The starting design is an antibody Fv, a paired heavy and light variable domain, set against a loop and the neighbouring helices of an Ectothiorhodospira oxidoreductase probably involved in sulfite reduction.

Target: MRDDESLPPDGSLLFGYERFVANALFYSQRPGGLGVILQPEDSLEPILPWLGRLNLIGLHFPRVADGRHYSTARLLRTRHGYQGELRATGEVYRDQLDFMRRVGFNAFQLPESEDPQAVLNGVRSPRAYPDLQYDLLRTA

Starting design: VH: QVQLVQSGAEVKKPGASVKVSCKAFGYTFTVYLIHWVRQAPGQGLEWVGWIIMLVNLIRYAQKFQGRVTMTRDTSISTAYMELSRLRSDDTAVYYCARNDFYTEVNEIDYWGQGTMVTVSS VL: DIQMTQSPSSVSASVGDRVTIACQASQSISNSLNWYQQRPGKAPQLLIYKASTLQSGVPSRFSGSGSGTDFTLTINSLQPEDFATYYCQQSYDDYSTFGGGTKLEIK

Predicted structure:
């Protein structure tokens, strides 16, 4: 979705943090899916009132060695009860996925250099009681 | 207090390997990562790589790819760097350094005392 | 690879002087630039992170500025303990890169 022009009349939209926070009430009234992408320095507080409306929260990893969003993910799932899609974006590679899944991520936007099918085959959890773990490996 | 205590100085012959240890004190080892940085006598700092303690993710500088191995043992809060096929130009002080992984700082905040590795025939 | 260029490579100054040290990145690194001080025979110590934020315990005579590709460390009113080597380091990507260092010597 684009945020540099007028919005389409319907459909799912994904906004940057600043734009979402500035216009959340207006966007929350639209039909369709609503999402926001956070950088590690972005505060959760302004988006907390909208967790029930947000279908997608993206957490951007500027580096593999930036772990702030692992904490963000845990807070969203445990403290704040967010149940929608929690997507890891940016510097997201195969080596991180098992840990990301454990902390609450259930979607992954991989860099162009990764083969999504090979990654999915490598990280699939066996099916048992944890169908939730299997669903956490379903990515965009 | 946060401390990183490294193993003692080593003297090695060309072609040998060296394994330097870095034991962490005063913090939860698994929530940080460890950089390895070396400094040849009279020279600047040269980044060797890092290892994330919790998930054993590793990045090496291209120059060291194929000769360096970084490992950790979380049960004793210790990181290791092994450099193989040593040459005389590997003579340096090798530092471990802690990187805050989860906070806004998210940068190297504490360094070990350094381990002198001397490679001579 | 992001390359970091420091200048000057050395500088002579007197106690009480003001000194500036420059660091230039080969591409934009936003504010992901750190400064370290290393006294002879000692491990480096973090002075400044995110270009301008002082690490806890660092005297206010140290300041950092810049973003993008050009960064400056400034030391106001030099003290005897400030004569050391200073390094910049980028933390923008996962492959840290240090500058070549600037040795600050007493005149």

Every structure and binding effect here is computed rather than measured. Binder residues are labelled heavy or light and numbered sequentially along each chain; unlabelled residues are the target's.

In CDR-H3, heavy F101 lies across A65, D66, G67 and Y70, with a backbone-to-backbone hydrogen bond to G67. Heavy W50 covers V64 and A65, while light D94, in CDR-L3, hydrogen bonds to their backbone. Heavy L54, heavy V55 and heavy L57, in CDR-H2, rest on a helical patch of D95, Q96 and F99. This design is the first reference, the running best against which each trial is compared.

In trial 1, heavy L57R with light Y92N leaves the design about as good a binder in the prediction. The leucine rests against D95 and Q96, whereas the arginine leans on Y93 and forms a salt bridge with D95. Light position 92 only grazes the target either way. Losses elsewhere, including heavy V55's contact with F99, may offset the new charge pair. The reference stays.

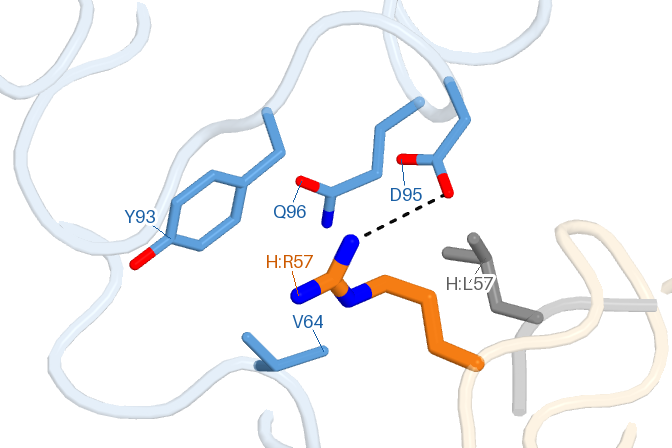
Heavy L57R near Y93, D95 and Q96, with the old side chain in gray, the new one in orange and target residues in blue. These views use one predicted model apiece and draw its polar contacts as dashes; the text counts only contacts that most of the models share.

In trial 2, predicted binding with heavy Y102F and heavy T103K improves. Without its hydroxyl, the ring at heavy 102 keeps G67 but leaves Y70, and the lysine, like the threonine, only brushes R68. Heavy E104 settles against R68, a plausible match of opposite charges, though heavy N106 loses its hydrogen bonds to R63 and D66. These mixed changes don't clearly explain the gain. Both swaps enter the reference.

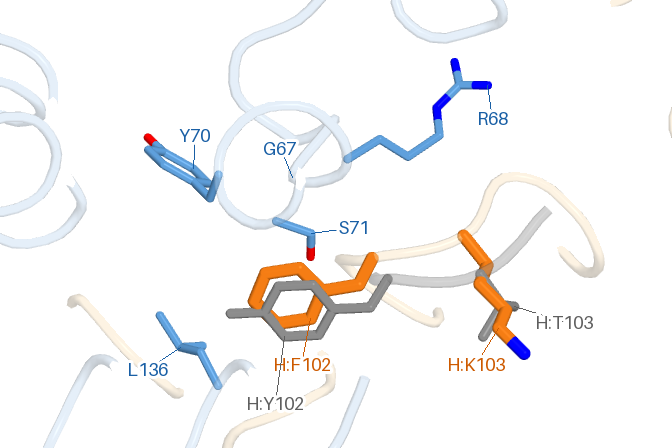
Heavy Y102F and heavy T103K near G67, R68 and Y70, with the old binder laid onto the new pose.

If I had to sum up the prediction for trial 3, light S91E, in a word, it'd be worse. A glutamate near R63 sounds attractive, but it hardly engages the arginine any more than serine does. Meanwhile light D94 loses its contact with R63 and its hydrogen bond to A65, so the larger, charged side chain may unsettle its own loop. The serine stays.

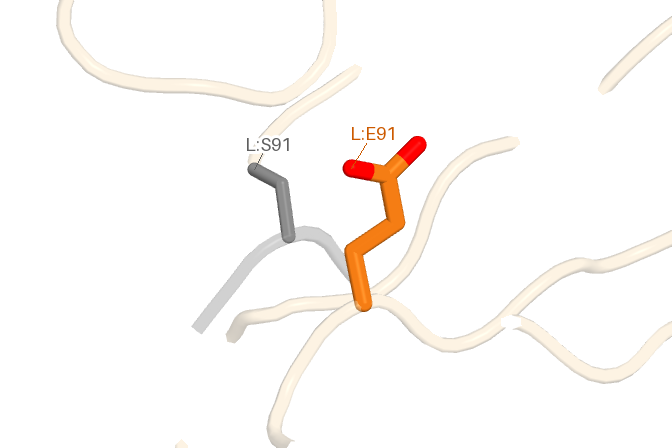
Light S91E, with no target residue close enough to draw.

Introducing heavy N106Q and light N31S in trial 4 raises the predicted affinity. The asparagine at heavy 106 has no steady contact in the reference, while glutamine, one carbon longer, reaches R63. Light position 31 makes no lasting contact before or after. Extra reach is the likelier explanation, although neither swap is tested alone. Both are carried forward.

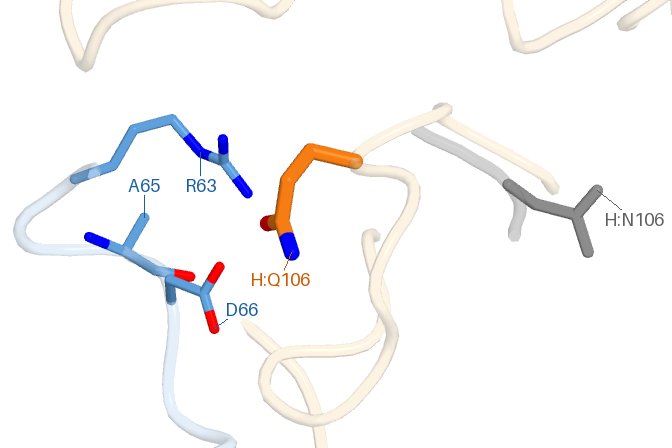
Heavy N106Q near R63, A65 and D66, with the old binder laid onto the new pose.

In trial 5, heavy F102D with light S91W leaves a far weaker predicted binder. The complex has no reliable pose, so there are no new contacts to read. Replacing the ring against G67 with a charge could be costly, as could fitting tryptophan into a serine's space near R63. Neither swap is kept.

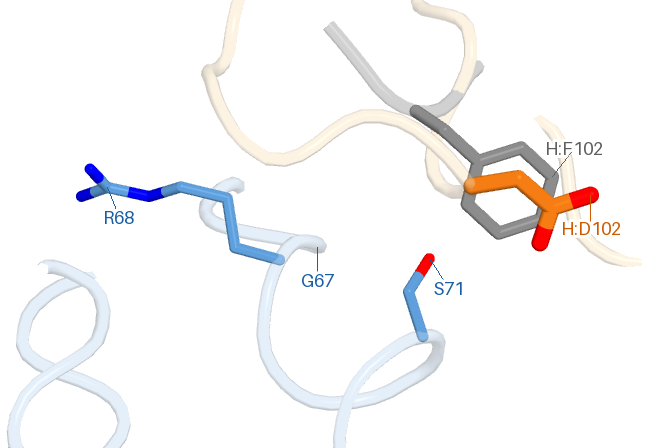
Heavy F102D beside G67, R68 and S71.

Computed binding with heavy V55M, trial 6, improves. Valine reaches only F99, while methionine keeps that contact and adds Y70 and Q96. Its long, flexible, nonpolar side chain seems well suited to bridging these helical surfaces. Nearby, heavy L57 trades Q96 for V64. This swap comes alone, so it earns the credit, and it joins the reference.

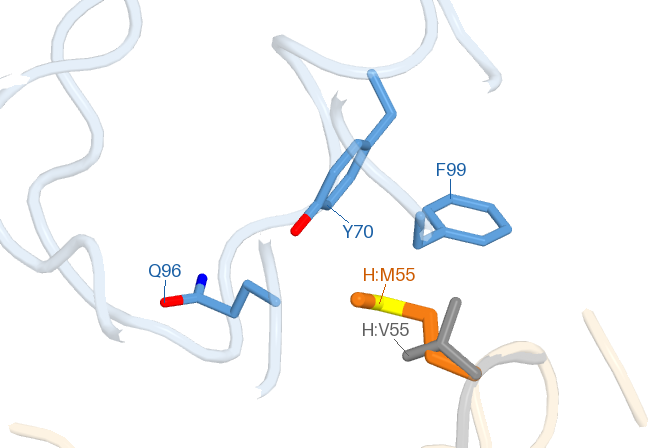
Heavy V55M among Y70, Q96 and F99.

Trial 7 pairs heavy F101I with heavy E104I, and I'd sum up the prediction as far worse. In the reference, the phenylalanine spans A65 through G67 and Y70, and the glutamate lies against R68 and makes a backbone hydrogen bond to R63. The variant can't be placed with confidence. Losing the ring, the charge or both may be responsible, and the reference stands.

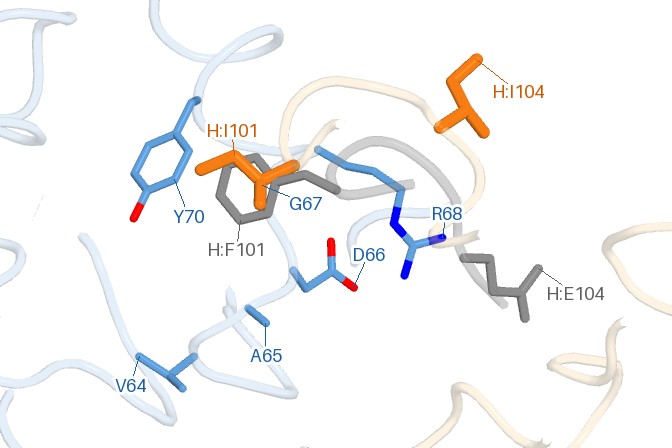
Heavy F101I and heavy E104I by the stretch from V64 to R68, and Y70.

Introducing heavy F101L and light D93G in trial 8 sharply lowers the modelled affinity. Leucine retains A65, G67 and the backbone hydrogen bond, but misses D66 and Y70. Light position 93 only skims R63 in either form, yet its neighbour, light D94, loses R63 and the hydrogen bond to A65. Reduced coverage and a looser light-chain loop could both contribute. The pair is dropped.

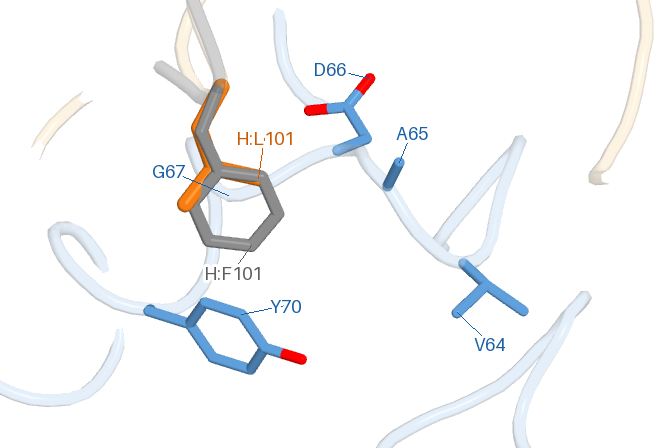
Heavy F101L beside A65, D66, G67 and Y70.

In trial 9, heavy L33K leaves the design a far weaker binder by computation. This CDR-H1 lysine meets A65 more fully than the leucine does, but alanine's methyl group offers nothing to a positive charge. Heavy Q106 also comes away from R63. The cost may lie in partly burying an unpaired charge, and the leucine stays.

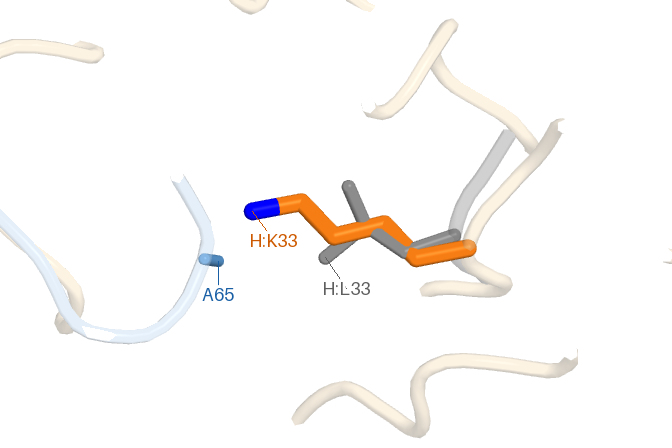
Heavy L33K next to A65.

In trial 10, predicted binding with heavy L33F and heavy F101W worsens greatly. The new phenylalanine presses on A65, and the tryptophan preserves the old ring's contacts except D66. Heavy L57 shifts from V64 back to Q96. Such modest changes don't explain so large a drop, though crowding around A65 is possible. Neither swap carries forward.

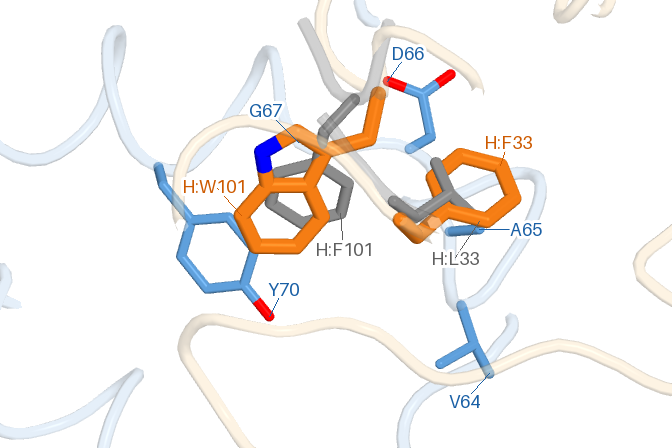
Heavy F101W and heavy L33F around A65, D66, G67 and Y70.

For trial 11, heavy F101I with light D93S, my one-word summary of the prediction is worse. Isoleucine holds on to G67, hydrogen bond included, but gives up A65, D66 and Y70. Heavy M55 loses Q96, and light position 93 remains at the fringe of R63. A short, branched side chain probably can't cover what a flat ring does. The reference is unchanged.

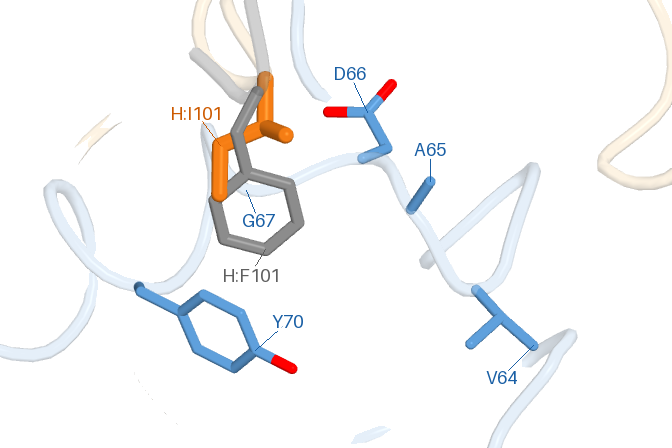
Heavy F101I with V64 through G67, and Y70.

Introducing heavy K103W and light D94V in trial 12 greatly lowers the expected affinity. Tryptophan, like lysine, scarcely meets R68. Valine still touches V64, but loses R63 and has no side-chain oxygens to accept hydrogen bonds from the backbone of V64 and A65. That looks like the larger loss, though the pairing leaves it unproven. Both are set aside.

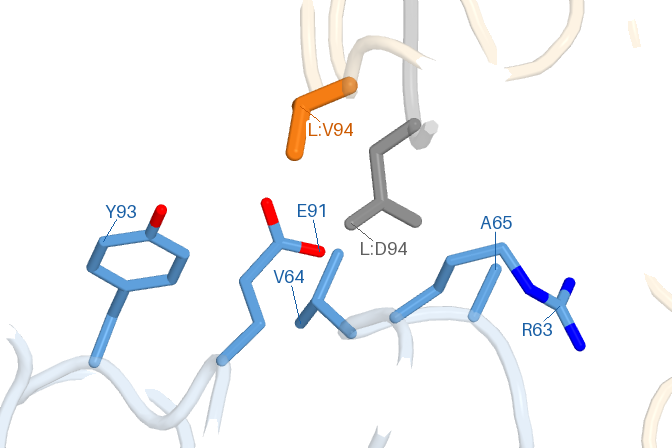
Light D94V near R63, V64, A65 and E91.

In trial 13, light S91Q with light D94Y leaves a much weaker predicted binder. Glutamine remains marginal to R63, and tyrosine keeps only the contact with V64, without the aspartate's hydrogen bonds. The binder also shifts on the target, perhaps to make room for the added bulk. The reference stays.

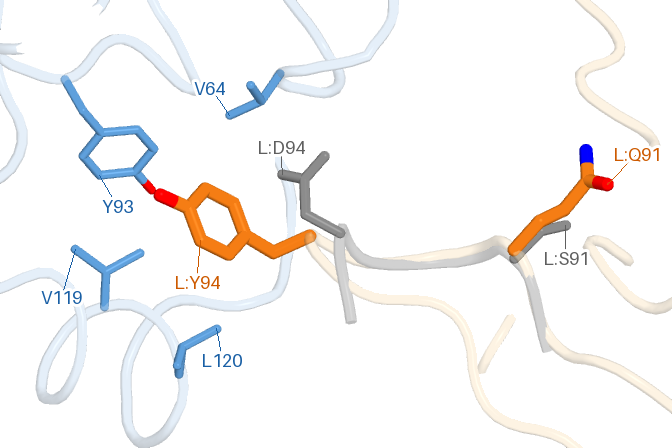
Light D94Y and light S91Q with V64, Y93, V119 and L120, the old binder laid onto the new pose.

In trial 14, modelled binding with heavy E104L and light D94E worsens steeply. Leucine only grazes R63 and R68, losing the hydrogen bond to the former and the close contact with the latter. At light 94, glutamate preserves the charge but loses R63 and the hydrogen bonds to V64 and A65, which suggests that length matters there. Either swap could drive the drop, and neither is kept.

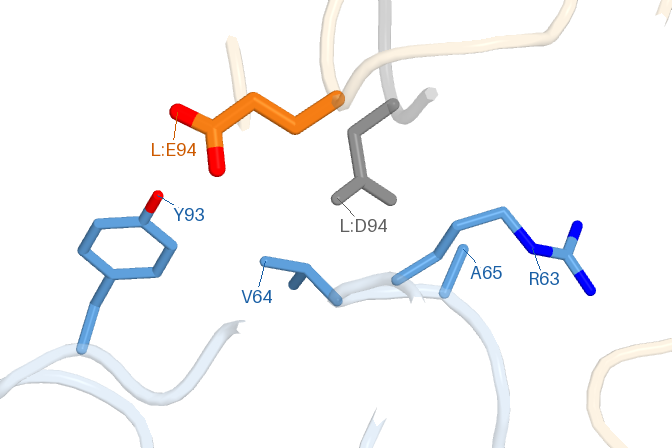
Light D94E near R63, V64, A65 and Y93.

If I had to sum up trial 15, light Y92D, in a word, the prediction would be neutral. Both side chains merely brush R63, which is probably why such a big chemical change matters so little. The reference keeps its tyrosine.

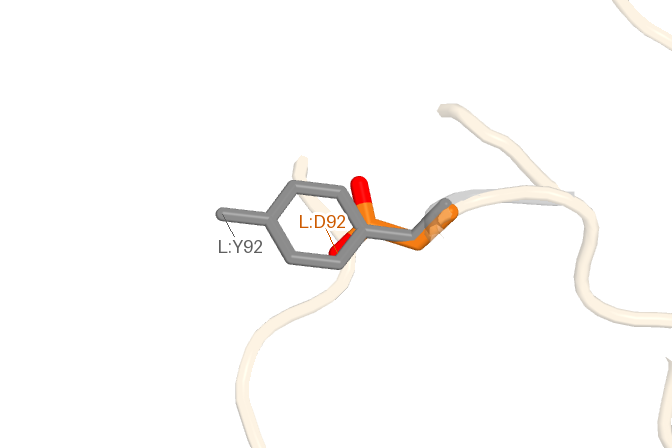
Light Y92D, with no target residue near enough to show.

Introducing heavy M55L and heavy F101I in trial 16 lowers the computed affinity by a wide margin. Leucine reaches Y70 and F99 but not Q96, and isoleucine retains only the backbone hydrogen bond to G67. Light D94 also loses its bond to A65. Thinner packing at both swapped sites is a plausible cause, and the pair is discarded.

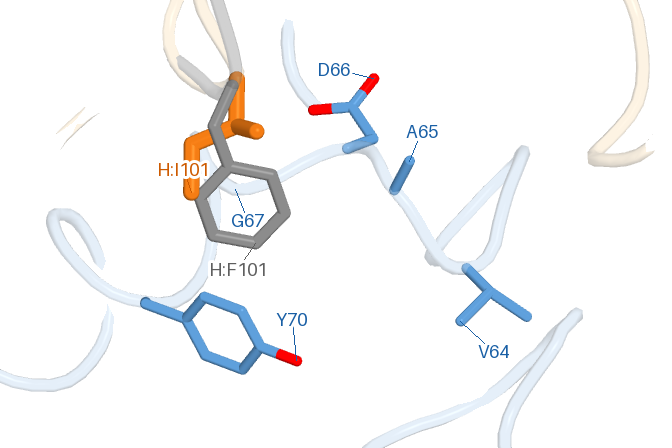
Heavy F101I alongside A65, D66, G67 and Y70.

The best design overall is the reference set in trial 6, carrying heavy V55M, heavy Y102F, heavy T103K, heavy N106Q and light N31S. It is predicted to bind far better than the start, and its interface is modelled with confidence.

Final design: VH: QVQLVQSGAEVKKPGASVKVSCKAFGYTFTVYLIHWVRQAPGQGLEWVGWIIMLMNLIRYAQKFQGRVTMTRDTSISTAYMELSRLRSDDTAVYYCARNDFFKEVQEIDYWGQGTMVTVSS VL: DIQMTQSPSSVSASVGDRVTIACQASQSISSSLNWYQQRPGKAPQLLIYKASTLQSGVPSRFSGSGSGTDFTLTINSLQPEDFATYYCQQSYDDYSTFGGGTKLEIK

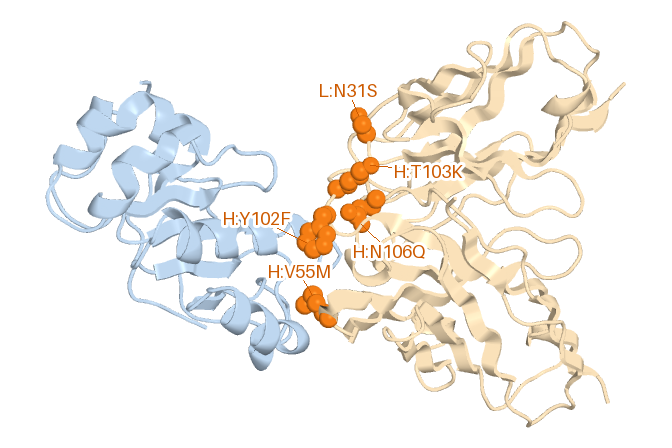
The whole final complex, with the target in pale blue, the binder in pale orange and side chains that differ from the start as orange spheres.

So what does this target want? The predictions favor a close fit along R63 to Y70, with phenylalanine at heavy 101 to cover the surface and aspartate at light 94 to hydrogen bond to the target's backbone. Every variant replacing either fares worse, although each also carries another swap. Around them, the favored design has heavy W50 on V64 and A65, heavy F102 on G67, acidic heavy E104 against R68, and heavy Q106 reaching R63 and the backbone of A65.

On the helical patch, the predictions favor a long, flexible methionine at heavy 55 spanning Y70, Q96 and F99. It is supported by the leucines at heavy 54 and heavy 57, and by a salt bridge from heavy R59 to D95. Light position 92 appears tolerant. The predictions argue against lysine at heavy 33 and glutamate at light 91 and, less directly, against extra bulk around A65 or any swap that gives up the hydrogen bonds to the backbone of V64 and A65.